Scientist: Our target is the archaeal small ribosomal subunit protein uS19: MSSDYQIGHEGEFTYRGHTLEELQEMTLEEVAELLPARQRRTIERGLSPEQEKLREEAREADPDATADDPIRTHLRDMPILPAFVGLTFAVHAGQSFERVEVEPEMIGHYLGEFQLTRQSVEHGQAGIGATRSSKFVPLK

The starting antibody Fv is: VH: QVQLVQSGAEVKKPGASVKVSCKASGYGGDLKNAHWVRQAPGQGLEWMGYIFPGPGFAKYNEKFRGKATMTSDTSASTAYMELSSLRSDDTAVYYCARTSDDHPALAYWGQGTTVTVSS VL: DIVMTQSPSTLSASVGDRVTITCKASQDVYDSLAWYQQKPGKAPKLLISDATTLQSGVPSRFSGSGSGTEFTLTISSLQPDDFATYFCQQLWSTPFTFGQGTKLEIK

Predicted starting complex, target first:
Amino acid sequence: MSSDYQIGHEGEFTYRGHTLEELQEMTLEEVAELLPARQRRTIERGLSPEQEKLREEAREADPDATADDPIRTHLRDMPILPAFVGLTFAVHAGQSFERVEVEPEMIGHYLGEFQLTRQSVEHGQAGIGATRSSKFVPLK
Amino acid sequence: QVQLVQSGAEVKKPGASVKVSCKASGYGGDLKNAHWVRQAPGQGLEWMGYIFPGPGFAKYNEKFRGKATMTSDTSASTAYMELSSLRSDDTAVYYCARTSDDHPALAYWGQGTTVTVSS
Amino acid sequence: DIVMTQSPSTLSASVGDRVTITCKASQDVYDSLAWYQQKPGKAPKLLISDATTLQSGVPSRFSGSGSGTEFTLTISSLQPDDFATYFCQQLWSTPFTFGQGTKLEIK
């Protein structure tokens, strides 16, 4: 299995030969060149308005603040960019949102890949109690 | 309905390693995630980490970083945890567990694997 | 790490008693809390998810309450099958820590 990233002897992270710091200094176009083909094509064609809004929210976010008040999004298919590392997102999971703490190893994957619950349908067992915490309300 | 079946008990000497397996079976029984939980004799439960087999991403409790290595084989619906440089205080029952589809709580548990480390 | 502290550590009770077990978190975990039952030599069994949601197949005498930093598991009328060790677990932030456990014994 090929790996897009490596963890060095002292725990230093690199993605396709670049440190996290180097990746975070890159333009979106430069990052796109390193991502898998689908993610690259999405960026090259231009992010949707919702994707661009999420990217701007992430760029301006304080990581410590997102630990307590995660960035909410419905964009489960949003590519994980270097700028997202260290942030916490609340990703849509049916009738609620699920917390995702972004790690460097997640770069090049999609946000929805790191949800602990299944994403395909909201119809698991009909719950007796409430949905997830009120901190994870639907975006409407 | 999902069943998690773990590998059998192991007796090891200090300095050895052990690899515990956890196979999902039953109707629709794939691992989307696998958590590892340790219980030393007469003690409580300790969360060791989880793995997402799809992306191949593991998150560790820092207490066990360097001690535990979590891997998976998606085609076999199997998660693995390897413990290295075993010491007597690594003697414990090691559980694998998976979340339910609807909640992140650990709904499905393996039967546990007893690892005994003695000289 | 979020520390989960259960009380009491041991509880003696009789069949038919109402018992409560408390779990306190060192910081806000919202509703991201689960309760488990464990009998000797067996894996834990999930009772309650999301602080209050009773799992399928769990008797209705079990209930969970609380949010934020303080949570309670209540058994309204103890049955012989309920003598076990109980654990809470927060699922808000990794590491997903457990409480130290509460052993419920026959008086």

How does it sit?

Colleague: Every structure and binding outcome here is computed, not measured. Numbering is sequential along each chain, and residues without VH or VL belong to the target.

The Fv gathers around Leu116. VH Asn33 and VH Thr99 hydrogen-bond to its backbone, while VH Tyr50, VH Phe52, VH Pro104 and VL Phe96 surround it. VH Phe57 covers Glu103, Glu105, Met106 and Phe114. Salt bridges join VH Lys59 to Glu103 and VH Asp101 to Arg118. VL Trp92 lies against Arg99, and VL Ser93 and VL Thr94 hydrogen-bond to Glu101. This is our first parent sequence.

Scientist: Is VH Phe52Asn + VH Thr99Arg + VL Phe96Arg harmful or helpful?

Colleague: Very harmful, the prediction says. All three original residues contact Leu116, and the variant has no reliable pose. Removing two rings and bringing long, charged side chains beside a leucine probably spoils the fit, though no single mutation can be blamed.

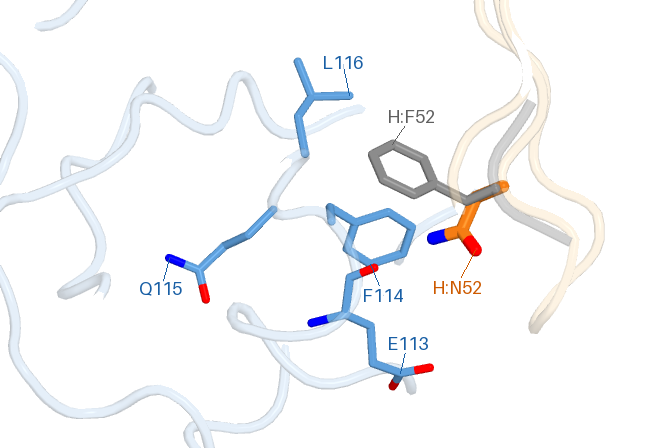
VH Phe52Asn laid onto the parent pose near target Glu113, Phe114, Gln115 and Leu116, with the old side chain gray, the new orange and the target blue. The close-ups each come from a single predicted structure, whose polar contacts are dashed; only those that persist from model to model count as bonds in the text.

Scientist: Does VH Tyr50His + VH Phe57Thr + VL Thr94Gln cost us anything in binding?

Colleague: Yes, much predicted binding is lost, and the Fv's placement becomes uncertain. The VH side chains covering Leu116 and Phe114 shrink, while the VL partner of Glu101 lengthens. Any of these could matter.

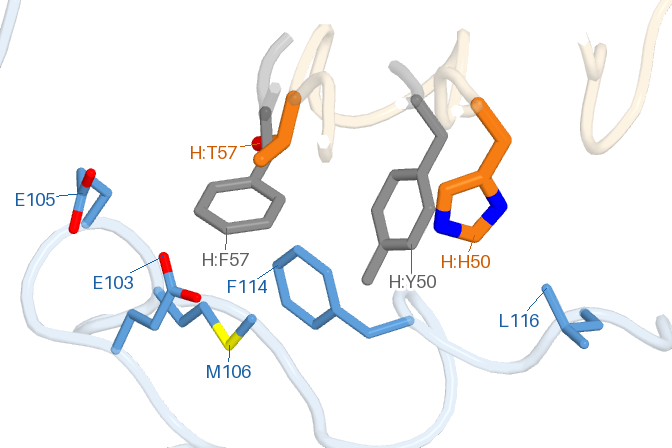
VH Phe57Thr + VH Tyr50His with target Glu103, Glu105, Met106, Phe114 and Leu116.

Scientist: Is the VH His35Arg variant going to bind the target worse?

Colleague: Yes, far worse, by prediction. VH His35 only grazes Leu116, yet this mutation alone leaves no trustworthy pose. There may be too little room or water there for arginine.

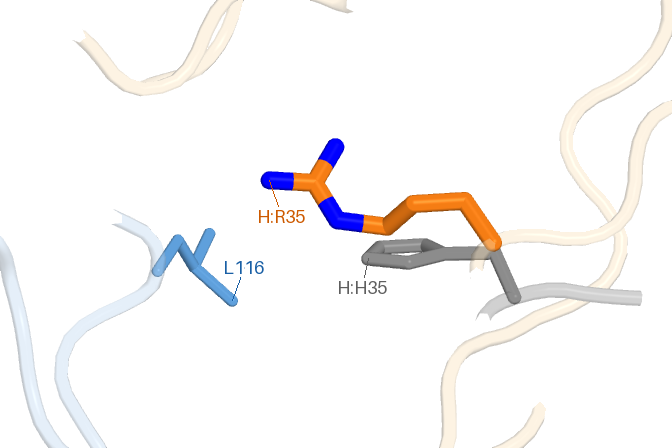
VH His35Arg beside target Leu116.

Scientist: Is VH Asn33Tyr + VH Gly56Met harmful or helpful?

Colleague: Very harmful, as modelled. VH Tyr33 lies against Thr117 and Arg118, giving up the asparagine's packing and hydrogen bond with Leu116. The methionine merely brushes Tyr5, where glycine had no steady partner. The pose shifts, and a new VH Asp30 salt bridge to Arg118 seems insufficient compensation.

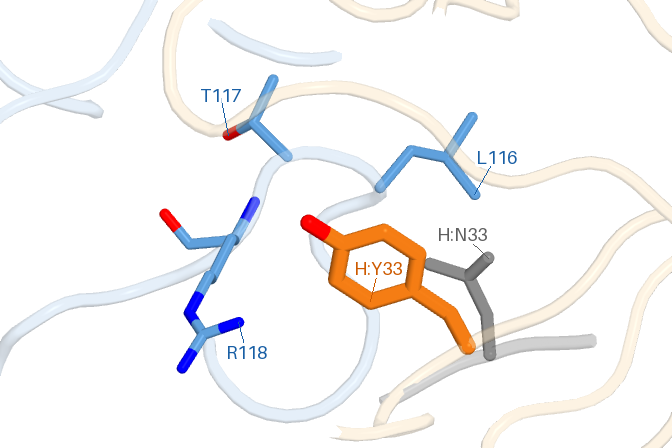
VH Asn33Tyr with target Leu116, Thr117 and Arg118.

Scientist: Does VH Phe57His + VL Trp92Tyr + VL Phe96Trp cost us anything?

Colleague: Yes, predicted binding drops. The Fv sits differently: VH His57 meets Asp62 instead of the Phe114 patch, VL Tyr92 meets Arg72 and Phe97 instead of Arg99, and VL Trp96 meets Asp68 and Asp69 instead of Leu116. Exchanging one ring for another need not preserve an interface.

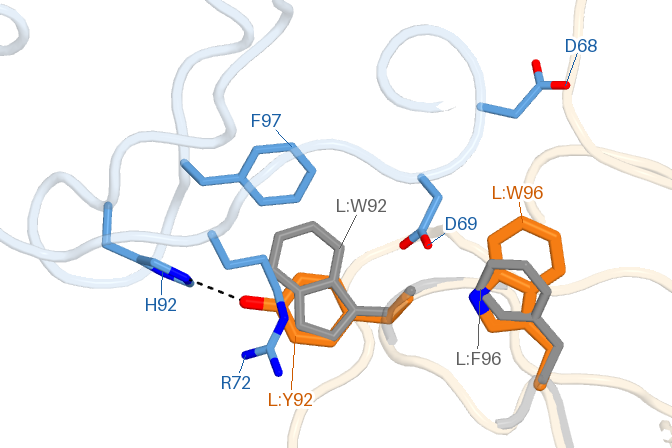
VL Trp92Tyr + VL Phe96Trp near target Asp68, Asp69, Arg72 and Phe97, with the parent laid onto the new pose.

Scientist: Will VH Asp30Tyr + VH Phe57Val bind worse?

Colleague: No, about equally, by prediction. The tyrosine loses the aspartate's faint contact with Arg118. Valine gives up Glu103 and Met106 but keeps Glu105 and Phe114, and the shifted pose adds a VH Lys59 salt bridge to Glu101. These changes may balance out. The parent sequence stays.

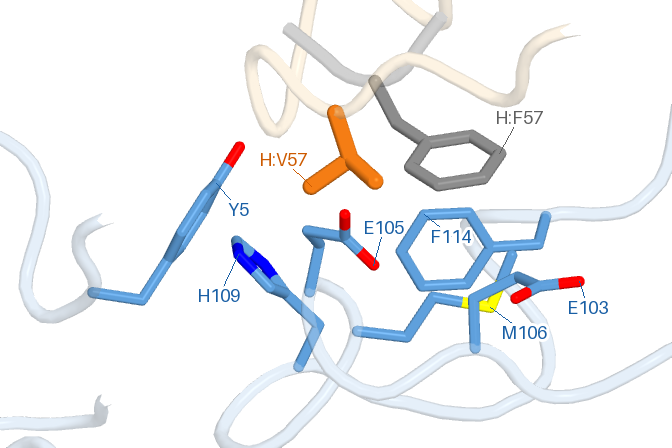
VH Phe57Val with target Glu103, Glu105, Met106 and Phe114.

Scientist: Is VH Phe52Leu harmful or helpful?

Colleague: Helpful, according to the prediction, so it enters the parent sequence. Leucine keeps Phe114 and Leu116 while releasing Gln115. Elsewhere, VH Pro104 gains Ser134 and VL Trp92 gains Val137, though VH Pro55 loses His109 and VL Phe96 loses Leu116. The smaller hydrophobic side chain may let the Fv settle more comfortably.

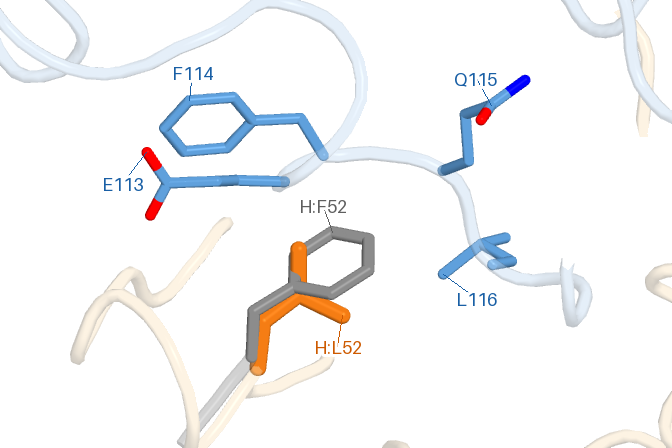
VH Phe52Leu with target Glu113, Phe114, Gln115 and Leu116.

Scientist: Does VH Phe57Arg + VL Trp92Phe cost us binding?

Colleague: Yes, the predicted loss is large. In a different pose, the arginine leaves the Phe114 patch for salt bridges with Asp62 and Asp64. VL Phe92 touches Arg72 and Phe97, its backbone bonding to Arg72 instead of Arg99. The new charge pairs apparently cannot replace the original contacts.

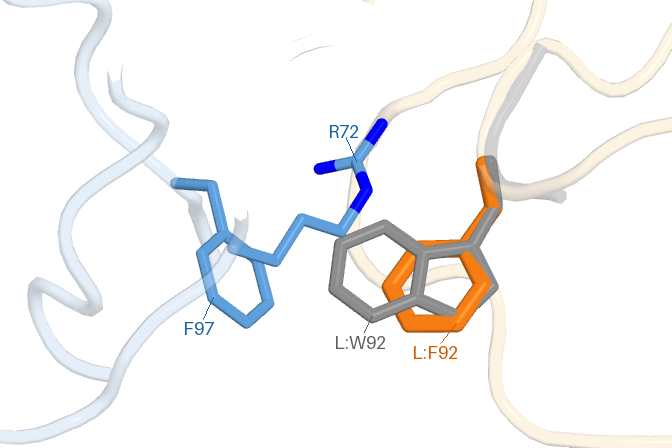
VL Trp92Phe near target Arg72 and Phe97, with the parent laid onto the new pose.

Scientist: Is VH Phe57Asp + VL Asp50Arg + VL Trp92Phe going to bind worse?

Colleague: Yes, it is expected to bind far worse, and no dependable pose emerges. Aspartate would put negative charge near Glu103 and Glu105, a plausible penalty. However, the VL Asp50 bond to the Ser134 backbone and the VL Trp92 packing against Arg99 and Val137 are also at stake.

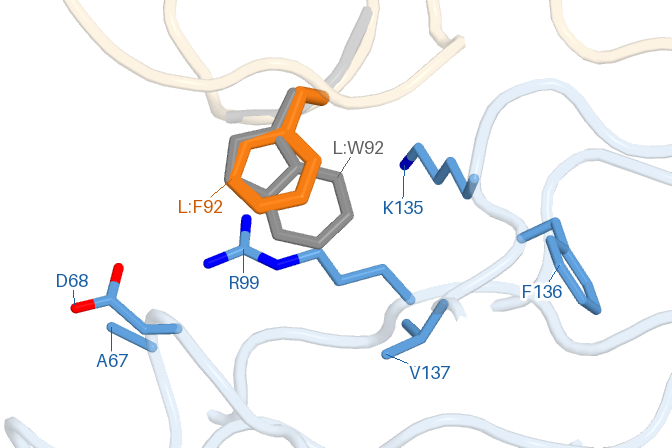
VL Trp92Phe laid onto the parent pose near target Arg99, Phe136 and Val137.

Scientist: Is VH Leu52Phe + VH His103Asp + VL Leu91Gln harmful or helpful?

Colleague: Harmful, as computed. Phenylalanine regains Gln115, and the earlier His109 and Leu116 contacts return, while VH Pro104 and VL Ser32 lose Ser134. The other mutations remove faint contacts with Arg132, Ser134 and Lys135. This fits a preference for VH Leu52, although all three may contribute.

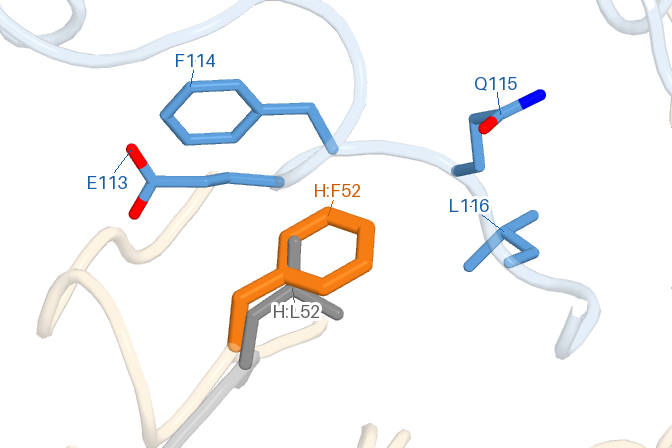
VH Leu52Phe with target Glu113, Phe114, Gln115 and Leu116.

Scientist: Does VH Asp101Trp + VL Trp92Arg + VL Ser93Asn cost us anything?

Colleague: Yes, modelled binding weakens. VH Trp101 keeps the backbone bond to Arg118 and rests against it, but offers no negative charge. VL Arg92 bonds to the Asp68 backbone yet sits close to Arg99, which probably repels it. VL Asn93 bonds to Arg99 instead of Glu101, and the shifted pose loses Ser134 contacts.

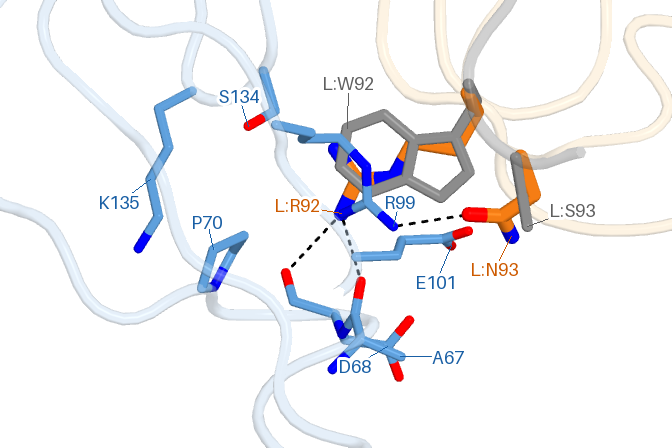
VL Trp92Arg + VL Ser93Asn with target Asp68, Arg99, Glu101 and Ser134.

Scientist: Will VH Pro104Ile + VL Trp92Tyr bind worse?

Colleague: No, better by prediction, and both join the parent sequence. Where proline touched Ser134, isoleucine reaches Glu98 and Leu116, plausibly improving hydrophobic cover. Tyrosine loses Val137 but keeps the Arg99 contacts and adds a hydrogen bond there. As the pose shifts, VH Lys32 gains Leu116 and VL Ser32 releases Ser134. Either mutation could carry the benefit.

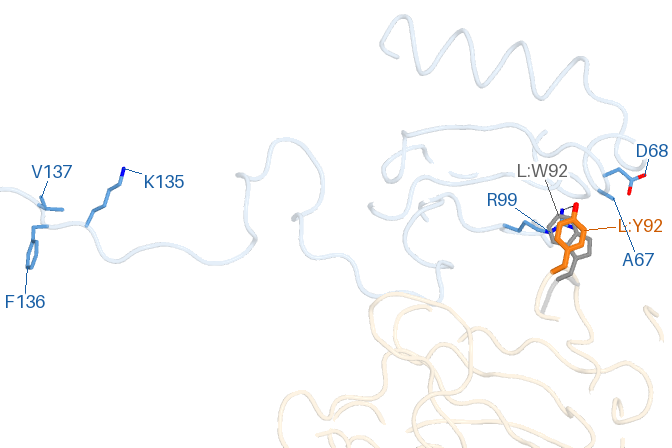
VL Trp92Tyr with target Arg99, Phe136 and Val137.

Scientist: Is VH Lys32Ile + VL Ser32Lys + VL Tyr92Trp harmful or helpful?

Colleague: Helpful, the prediction suggests, and all three are carried forward. Isoleucine drops Leu116 and Thr117 but stays against Arg118, perhaps relieving repulsion between positive charges. VL Lys32 hydrogen-bonds to Ser96 and the Phe97 backbone, where the shorter serine had no steady partner. Tryptophan gives up the Arg99 hydrogen bonds but spreads across Pro70, Phe97 and Arg99. VL Thr94 also loses its Glu101 bond. The credit belongs to the set.

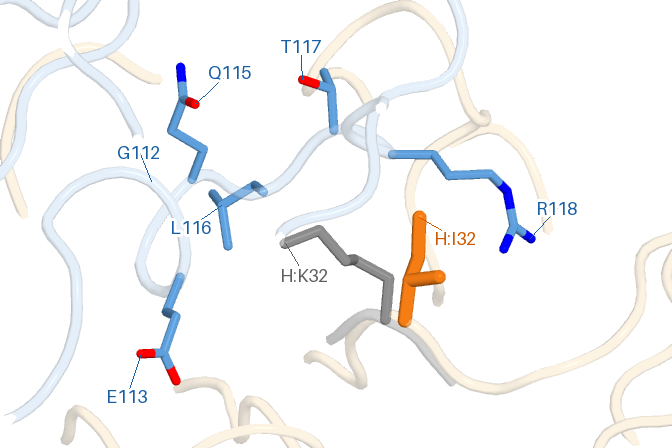
VH Lys32Ile with target Leu116, Thr117 and Arg118.

Scientist: Does VH Asn33Tyr + VL Thr94Ser cost us binding?

Colleague: Yes, predicted binding falls. Serine, like threonine, only skims Glu101. Tyrosine bonds to the backbones of Glu113, Phe114 and Gln115, but no longer that of Leu116. In the shifted pose, VH Thr99 and VH Leu52 lose their Leu116 contacts too. Those losses probably outweigh the new bonds, though the tyrosine is never tested alone.

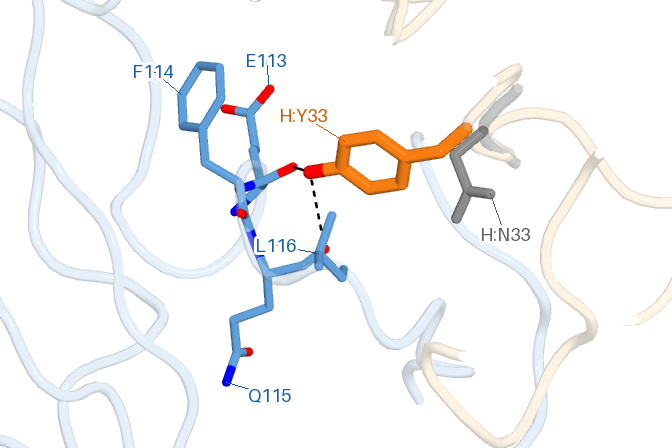
VH Asn33Tyr with target Glu113, Phe114, Gln115 and Leu116.

Scientist: Which design ranks highest overall?

Colleague: The one carrying VH Lys32Ile + VH Phe52Leu + VH Pro104Ile + VL Ser32Lys, with VL Trp92 restored. It is predicted to bind far better than the start: VH: QVQLVQSGAEVKKPGASVKVSCKASGYGGDLINAHWVRQAPGQGLEWMGYILPGPGFAKYNEKFRGKATMTSDTSASTAYMELSSLRSDDTAVYYCARTSDDHIALAYWGQGTTVTVSS VL: DIVMTQSPSTLSASVGDRVTITCKASQDVYDKLAWYQQKPGKAPKLLISDATTLQSGVPSRFSGSGSGTEFTLTISSLQPDDFATYFCQQLWSTPFTFGQGTKLEIK

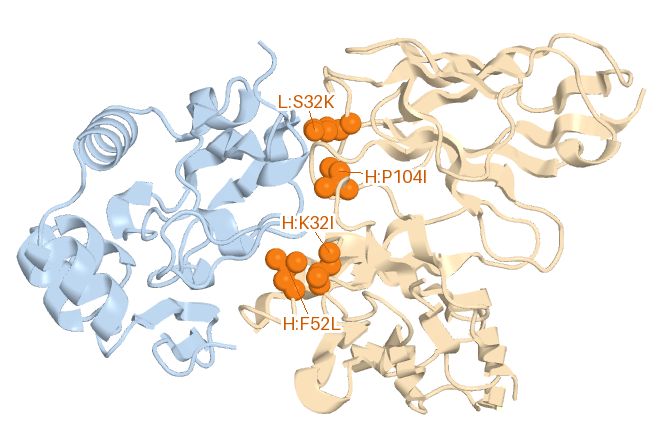
The final complex, with the target pale blue, the binder pale orange and side chains differing from the start as orange spheres.

Scientist: What does this target want from a binder?

Colleague: The predictions favor enclosing Leu116 with VH Tyr50, VH Leu52, VH Ile104 and VL Phe96, while the small, polar VH Asn33 and VH Thr99 hold its backbone. Leucine at VH 52 is the only gain isolated by a single mutation. Phe114 appears to suit a hydrophobic partner at VH 57, either phenylalanine or, in one combination, valine.

Around that core, they favor complementary charges: VH Asp30 and VH Asp101 at Arg118, beside a neutral VH Ile32, and VH Lys59 at Glu101 and Glu103. Along the strand from Ser96 to Arg99, the better designs place lysine at VL 32 and tryptophan or tyrosine at VL 92.

They argue against arginine at VH 35. Less certainly, because these come in combinations, they disfavor other arginines around Leu116, tyrosine at VH 33, polar or charged residues at VH 57, and phenylalanine or arginine at VL 92.